The sulfurtransferase TusD homolog from Haemophilus influenzae poses a mixed chemical problem. This site intersperses nonpolar side chains with amides and glutamates, so an antibody Fv must cover greasy patches while replacing the hydrogen bonds that buried polar groups lose to water.

Target: MRYVIAVKSPIYGKQGAFLAYQFAESLIKKEHEISQIFFFQDGVSNGNALVYPANDEVNLQKHWQMFSITYNVPLHLCVAASQRRGVVDNLTTPTTAHYNLAEGFTIAGLGEFIAASLNADRVITL

Starting Fv: VH: QVQLVQSGAEVKKPGASVKVSCKAFGYTFTDHNIHWVRQAPGQGLEWVGWINPNVGYKRYAQKFQGRVTMTRDTSISTAYMELSRLRSDDTAVYYCARGNLSLGFAFDSWGQGTMVTVSS VL: DIQMTQSPSSVSASVGDRVTIACQASQYVSSYLNWYQQRPGKAPQLLIYKASSLQSGVPSRFSGSGSGTDFTLTINSLQPEDFATYYCQQSFGSYYTFGGGTKLEIK

Co-folded model of the target and the binder:
Amino acid sequence: MRYVIAVKSPIYGKQGAFLAYQFAESLIKKEHEISQIFFFQDGVSNGNALVYPANDEVNLQKHWQMFSITYNVPLHLCVAASQRRGVVDNLTTPTTAHYNLAEGFTIAGLGEFIAASLNADRVITL
Amino acid sequence: QVQLVQSGAEVKKPGASVKVSCKAFGYTFTDHNIHWVRQAPGQGLEWVGWINPNVGYKRYAQKFQGRVTMTRDTSISTAYMELSRLRSDDTAVYYCARGNLSLGFAFDSWGQGTMVTVSS
Amino acid sequence: DIQMTQSPSSVSASVGDRVTIACQASQYVSSYLNWYQQRPGKAPQLLIYKASSLQSGVPSRFSGSGSGTDFTLTINSLQPEDFATYYCQQSFGSYYTFGGGTKLEIK
Repeated sequence: MRYVIAVKSPIYGKQGAFLAYQFAESLIKKEHEISQIFFFQDGVSNGNALVYPANDEVNLQKHWQMFSITYNVPLHLCVAASQRRGVVDNLTTPTTAHYNLAEGFTIAGLGEFIAASLNADRVITL
Repeated sequence: QVQLVQSGAEVKKPGASVKVSCKAFGYTFTDHNIHWVRQAPGQGLEWVGWINPNVGYKRYAQKFQGRVTMTRDTSISTAYMELSRLRSDDTAVYYCARGNLSLGFAFDSWGQGTMVTVSS
Repeated sequence: DIQMTQSPSSVSASVGDRVTIACQASQYVSSYLNWYQQRPGKAPQLLIYKASSLQSGVPSRFSGSGSGTDFTLTINSLQPEDFATYYCQQSFGSYYTFGGGTKLEIK
């Protein structure tokens, strides 16, 4: 089956994003497909390069990046949520010195997520 | 400085197999997927499949399922594509290409191509 | 399978002209649509990635637009080196496909 995974949980300080990552890996192991991981609300912190794990936390951002590379799964951040929470790419800033979008993540509109969801068999929010 | 260097031209008879190599330079081989694309004389590009060099995860175009095998040797930064039970319509230039996550998985570097000729 | 339909299959144009090449996907591909240029006897080269972003070293006369299923490559003010074959390619999901190509010839 083809899935879209929506992640609203922040990268650190709560378990929701880590559970979303574990669920994504389990889908691949069960030979399902994932058309994208969509980060929205507080979930956009998963793509903020300036957010770091505590010493006792897994580097989940690195895990997302390696997951995306390994399985060709896009990592999308909601544009509105990113703007509200200060996650910016070099396309929306007058200078390139002021962006903090982590490598391998893309800022995308809600319409993109809706279109992907309409073309999926399952949409799971975590 | 990113470079993909492929093995030399091959001439094969129908029913044989061919194995093309693609050696990577100038980047961390395990950080990017390797794709294979072929182009028959005078024709367009046709995607064959890809392999992740780190874990060996792979996907093949449906047309090639059962005839293609993609492998790699990370110790020498080399990817391989083997195509079996060759037919005359497998005559093509075979390219390897590097997928780049930061570029939406676009192919930002290509090998020079390997001509494979299948003739009876 | 996601089929990519590219039009026209060939176009004749003069230096200085503006050329537009269309690419249509049979299914939703988001913005994961790339454009390559191939000169005779050479490997393809990336021009545009993610529908509209210019690859490093590509002249600004090249531009791309579109999302979802309908995409366009535009070349403003054609130069002699632009006469080549152009391919669109979707990079959405686990299975990729190319368009049939558009050969751009000097008039």

All structures and binding effects here are a model's plausible estimates, not measurements. Numbering is sequential along each chain. Antibody residues are marked heavy or light, and unmarked residues belong to the target. Each trial mutates the working design, the best so far, and is compared with it.

## Trial 1

Should we worry that heavy Asp31Gly and Asn100Asp might wreck binding?

Prediction: No, binding seems about unchanged. Heavy position 31 only grazes target Ile69 either way, and heavy position 100 has no steady contact, so there is probably little to disturb. The starting Fv remains the working design.

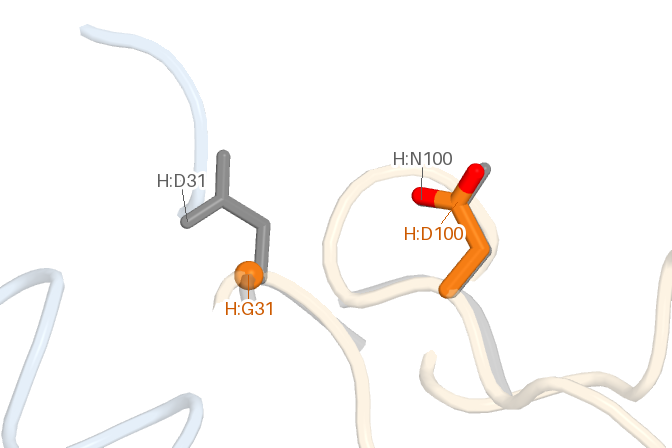
Heavy Asp31Gly and Asn100Asp, old side chains gray and new orange; target residues, blue in other close-ups, are too distant to draw. Each close-up shows one of several predicted models, with close polar atoms joined by dashes; the description keeps to bonds found in a majority of the models.

## Trial 2

Does heavy Tyr57Ile with light Gly93Ser make a stronger binder?

Prediction: No, a far weaker one, which cannot be placed confidently. Heavy Tyr57 originally rests against target Tyr71, while light Gly93 just brushes Asn72. Lost aromatic packing is a plausible cause, though neither mutation is isolated.

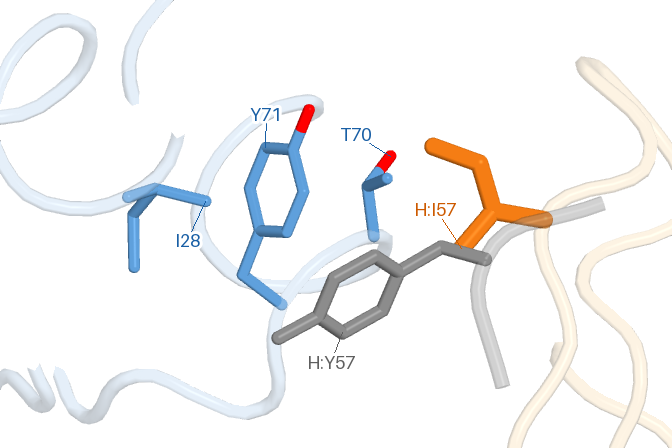
Heavy Tyr57Ile beside target Ile28, Thr70 and Tyr71.

## Trial 3

Is heavy Gly99Thr with light Val29Ile, Ser31Asn and Ser94Val affinity-enhancing, affinity-reducing or neutral?

Prediction: Strongly affinity-reducing. Of the new residues, only light Val94 steadily touches the target, at Glu33. Heavy Arg59 gains a salt bridge there, but hydrogen bonds from light Ser30 to Glu112 and light Lys50 to Thr106 disappear. Altered loop shapes may be responsible.

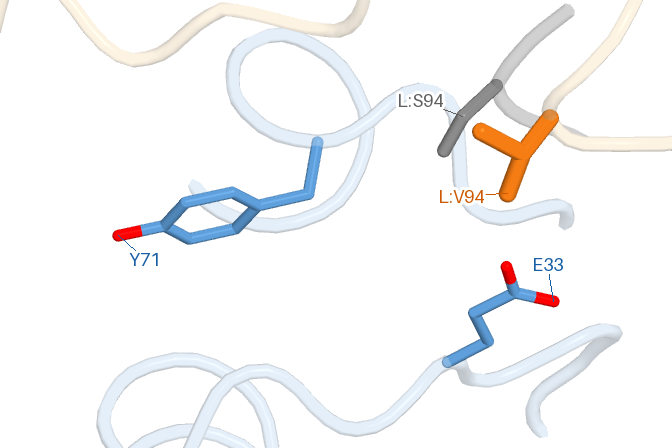
Light Ser94Val beside target Glu33 and Tyr71.

## Trial 4

May I ask whether heavy Ser102Gln with light Phe92Tyr loosens the hold?

Prediction: No, the hold becomes much firmer. Heavy Gln102 keeps serine's hydrogen bond to Glu103 and, being longer, also packs against it. Light Tyr92 settles onto Ser35, which phenylalanine hardly reaches. Either closer fit could contribute, and both mutations enter the working design.

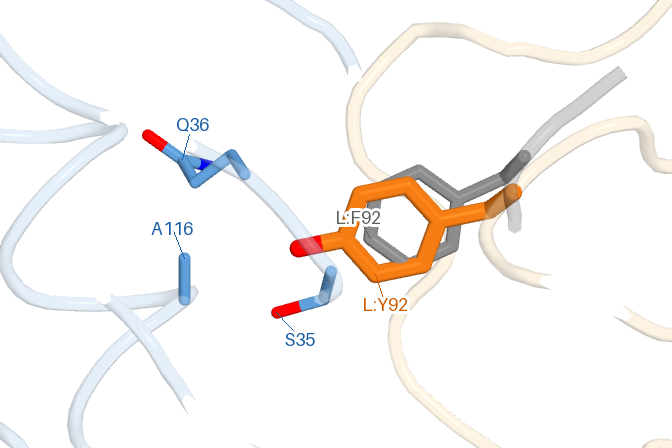
Light Phe92Tyr beside target Ser35, Gln36 and Ala116.

## Trial 5

Could heavy Arg59Glu with light Gln27Trp and Tyr32Val spoil binding?

Prediction: Yes, binding should worsen sharply, and no reliable pose emerges. Heavy Arg59 and light Gln27 make only glancing contacts, whereas light Tyr32 covers Pro74 and His76 and hydrogen-bonds to the latter. Valine lacks both ring and hydroxyl, making it the leading suspect.

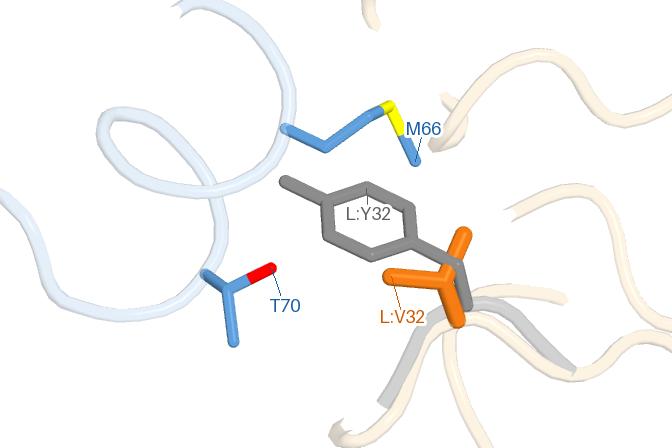
Light Tyr32Val, with the old binder overlaid on the new pose, near target Met66 and Thr70.

## Trial 6

Does heavy Phe105Ile with light Tyr28Ala, Tyr32Ile and Lys50His bind more strongly than the working design?

Prediction: No, far more weakly, with uncertain placement. Light Lys50 scarcely meets Thr106, but three contacting rings go together: heavy Phe105 from Asn72 through Pro74, light Tyr28 from the Glu112 helix, and light Tyr32 from Pro74 and His76. Smaller side chains probably cannot cover these surfaces.

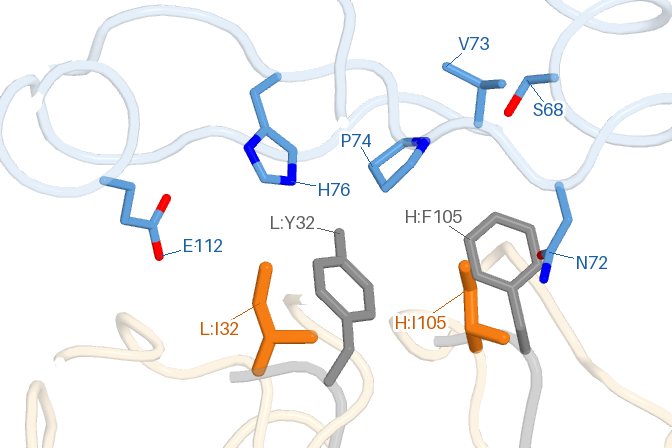
Heavy Phe105Ile and light Tyr32Ile near target Asn72, Val73, Pro74 and His76.

## Trial 7

How would you classify the effect of light Tyr32Leu and Tyr92Thr on affinity?

Prediction: Strongly affinity-reducing. Light Leu32 retains Pro74 but loses His76, suggesting that nonpolar bulk does only part of tyrosine's job. Light Thr92 gives up Ser35 and merely skims Arg2, while light Tyr28 loses its hydrogen bonds to Glu112.

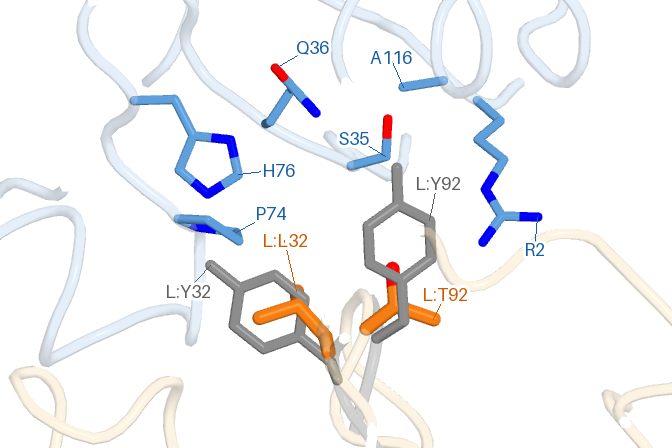
Light Tyr32Leu and Tyr92Thr near target Arg2, Ser35, Pro74 and His76.

## Trial 8

Does heavy Asn54Trp with light Tyr32Leu and Gly93Ser reduce the hold on the target?

Prediction: Yes, greatly. Heavy Trp54 gains packing against Met66, and light Ser93 a hydrogen bond to Glu33. However, light Leu32 loses His76 and hardly reaches Pro74. The new contacts apparently cannot compensate.

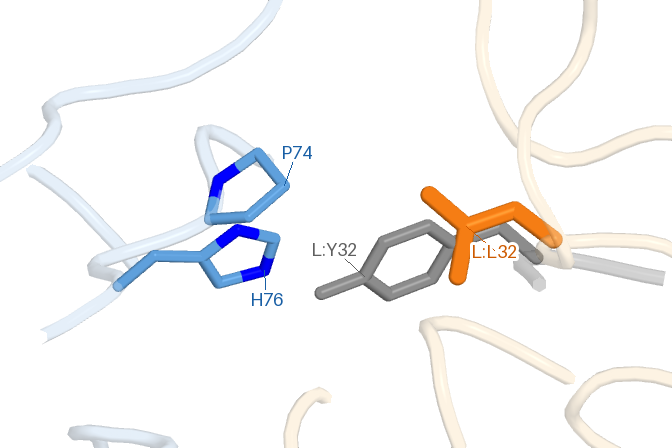
Light Tyr32Leu beside target Pro74 and His76.

## Trial 9

Are heavy Asn33Thr and Asn52Leu with light Ser30His and Tyr92Thr cause for concern?

Prediction: Yes, binding should be far worse, with no dependable pose. In the working design, heavy Asn33 hydrogen-bonds to Asn72 and the Ile69 backbone, and light Ser30 to Glu112. Heavy Asn52 lies against Thr70, and light Tyr92 against Ser35. With all these disturbed, no single cause stands out.

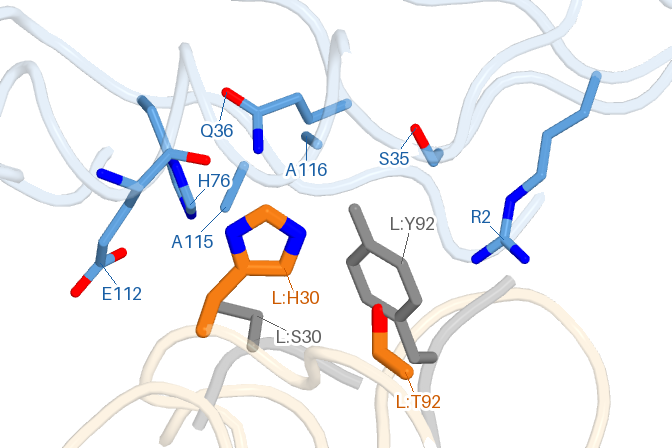
Light Ser30His and Tyr92Thr near target Arg2, Ser35 and Glu112.

## Trial 10

Do light Ser30Tyr, Tyr32Gln and Ser94His give a stronger binder?

Prediction: No, a much weaker one, whose position is unresolved. The original residues contact target Glu112, Pro74 with His76, and Glu33, respectively. Rings may crowd the serines' spaces, and glutamine may be a poor substitute for tyrosine's broad face.

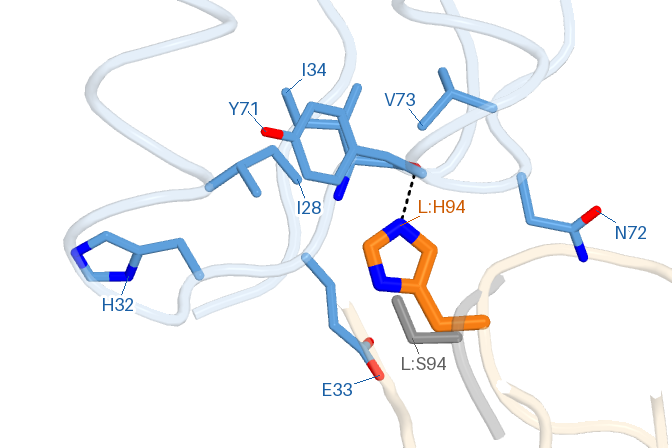
Light Ser94His near target His32, Glu33, Tyr71 and Asn72.

## Trial 11

Do heavy Gln102Ser and Leu103Gly with light Gln55His and Ser94Val enhance, reduce or preserve affinity?

Prediction: They reduce it. Heavy Ser102 still hydrogen-bonds to Glu103 but no longer packs there, while light Val94 maintains the Glu33 contact. The other two positions have no steady partner. Shorter reach, or a heavy loop loosened by glycine, could explain the decline.

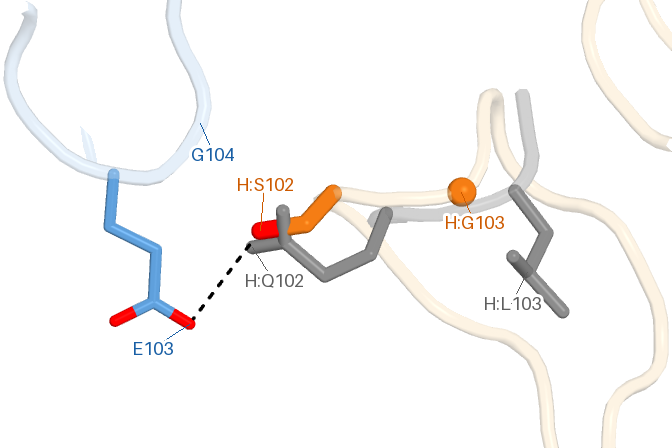
Heavy Gln102Ser and Leu103Gly beside target Glu103 and Gly104.

## Trial 12

Would heavy Tyr57Arg with light Gln27Tyr, Ser30Tyr and Tyr96Gln weaken the grip?

Prediction: Yes, severely, leaving no trustworthy pose. Light Gln27 is peripheral, but heavy Tyr57 rests on Ile28 and Tyr71, a patch probably ill suited to arginine's charge. Hydrogen bonds from light Ser30 to Glu112 and light Tyr96 to Asn72 are also at stake.

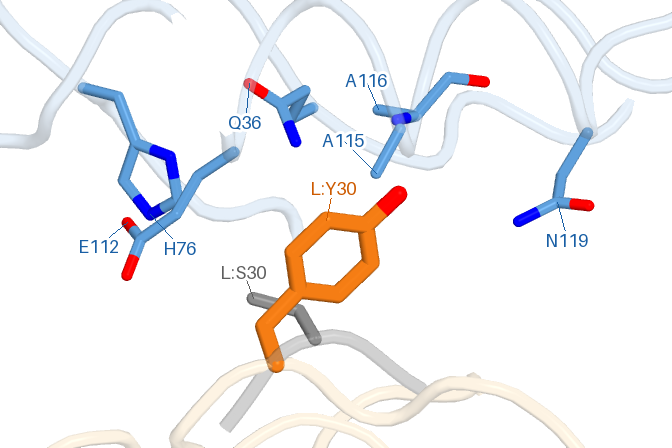
Light Ser30Tyr near target His76, Glu112, Ala115 and Ala116.

## Trial 13

Should we fear for binding with heavy Asp31Ile plus light Tyr32Thr and Tyr92Leu?

Prediction: Yes, a large loss is expected, and the complex cannot be modelled confidently. Heavy Asp31 only grazes Ile69, so the likelier cause is removing the light tyrosines from target Pro74, His76 and Ser35.

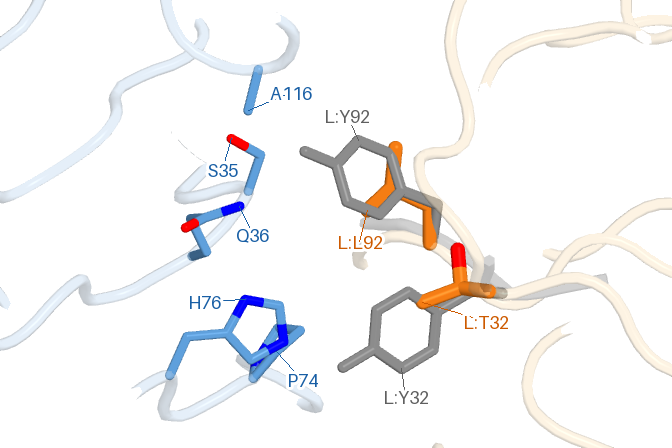
Light Tyr92Leu and Tyr32Thr near target Ser35, Pro74 and His76.

## Trial 14

Is the variant with heavy Asn33Gln and Trp50Gln plus light Lys50Tyr a stronger binder?

Prediction: No, far weaker. Heavy Gln33 preserves asparagine's hydrogen bonds, and light Tyr50 gains packing on Thr106. Heavy Gln50, however, trades tryptophan's coverage of Thr70, Tyr71 and Asn72 for a hydrogen bond to Asn72. Added polar contacts seem unable to replace that large ring.

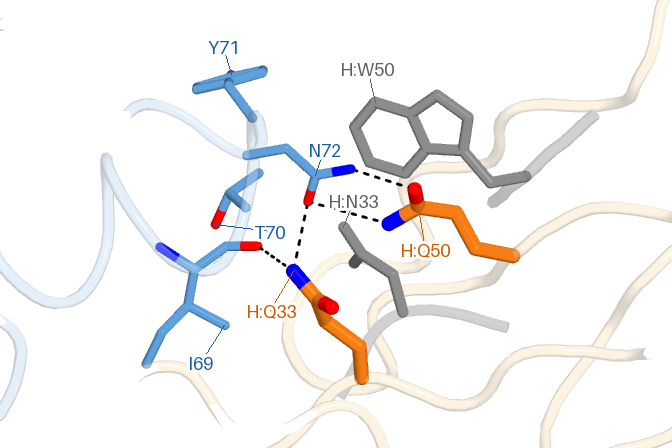
Heavy Asn33Gln and Trp50Gln beside target Ile69, Thr70, Tyr71 and Asn72.

## Trial 15

Which describes heavy Gln102Leu and Phe107Leu with light Ser94Val: affinity-enhancing, affinity-reducing or neutral?

Prediction: Affinity-enhancing. Heavy Leu102 lies against Glu103 without glutamine's hydrogen bond, suggesting that bond is dispensable. Heavy position 107 has no steady contact, and light position 94 packs against Glu33 either way, so the contacts do not explain the gain. All three mutations carry forward.

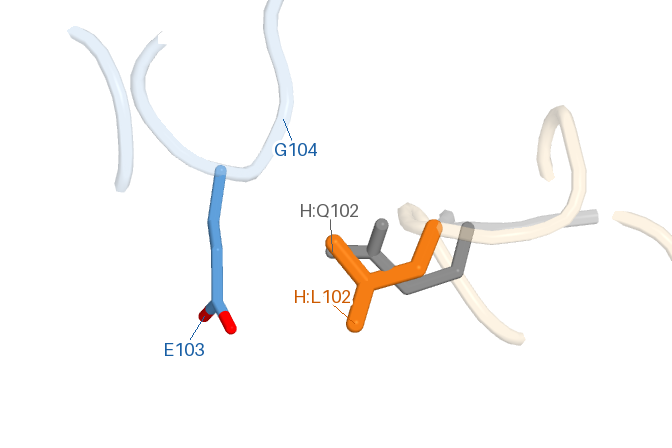
Heavy Gln102Leu beside target Glu103 and Gly104.

## Trial 16

Might heavy Asn54His, Leu101Val and Leu102Gln with light Val94Ser reduce the hold?

Prediction: No, it becomes firmer. Heavy Gln102 keeps the Glu103 packing and hydrogen-bonds to the Gly104 backbone. Heavy Val101 retains Ile69 but releases Ser68 and Gly104, perhaps making room for that bond. Heavy His54, like asparagine, only brushes Met66, and light Ser94 leaves Glu33 to graze Tyr71. None can be credited alone, and all four are kept.

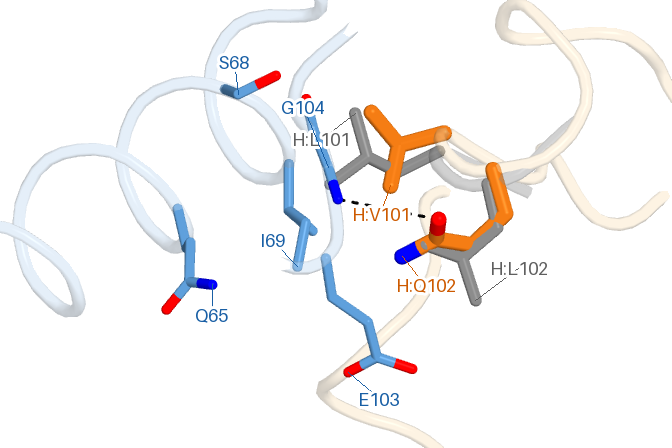
Heavy Leu101Val and Leu102Gln near target Ser68, Ile69, Glu103 and Gly104.

## What the target wants

Trial 16 gives the best design, with a confidently modelled interface and far better predicted binding than the start. It carries heavy Asn54His, Leu101Val, Ser102Gln and Phe107Leu, plus light Phe92Tyr.

Final Fv: VH: QVQLVQSGAEVKKPGASVKVSCKAFGYTFTDHNIHWVRQAPGQGLEWVGWINPHVGYKRYAQKFQGRVTMTRDTSISTAYMELSRLRSDDTAVYYCARGNVQLGFALDSWGQGTMVTVSS VL: DIQMTQSPSSVSASVGDRVTIACQASQYVSSYLNWYQQRPGKAPQLLIYKASSLQSGVPSRFSGSGSGTDFTLTINSLQPEDFATYYCQQSYGSYYTFGGGTKLEIK

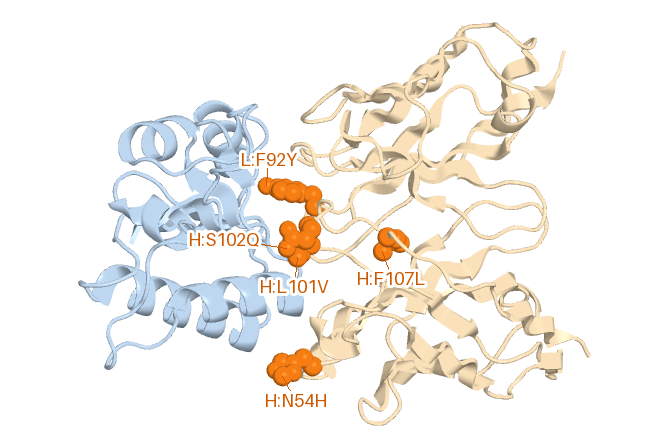
The final complex, target pale blue and binder pale orange, with side chains that differ from the start as orange spheres.

The predictions favor broad aromatic coverage. Heavy Trp50, Tyr57 and Phe105 cover the target from Thr70 to Pro74. Light Tyr32 meets Pro74 and His76, light Tyr28 lies along the Glu112 helix, and light Tyr92 rests on Ser35. Hydrogen bonds complete the fit, linking heavy Asn33 and light Tyr96 to Asn72, and light Ser30 to Glu112.

They also favor an aliphatic residue at heavy 101 against Ile69, and one longer than serine at heavy 102 against Glu103. They disfavor combinations that strip away contacting rings, especially light Tyr32, or put bulk at light 30. Because every trial combines mutations, these preferences for individual positions remain inferences.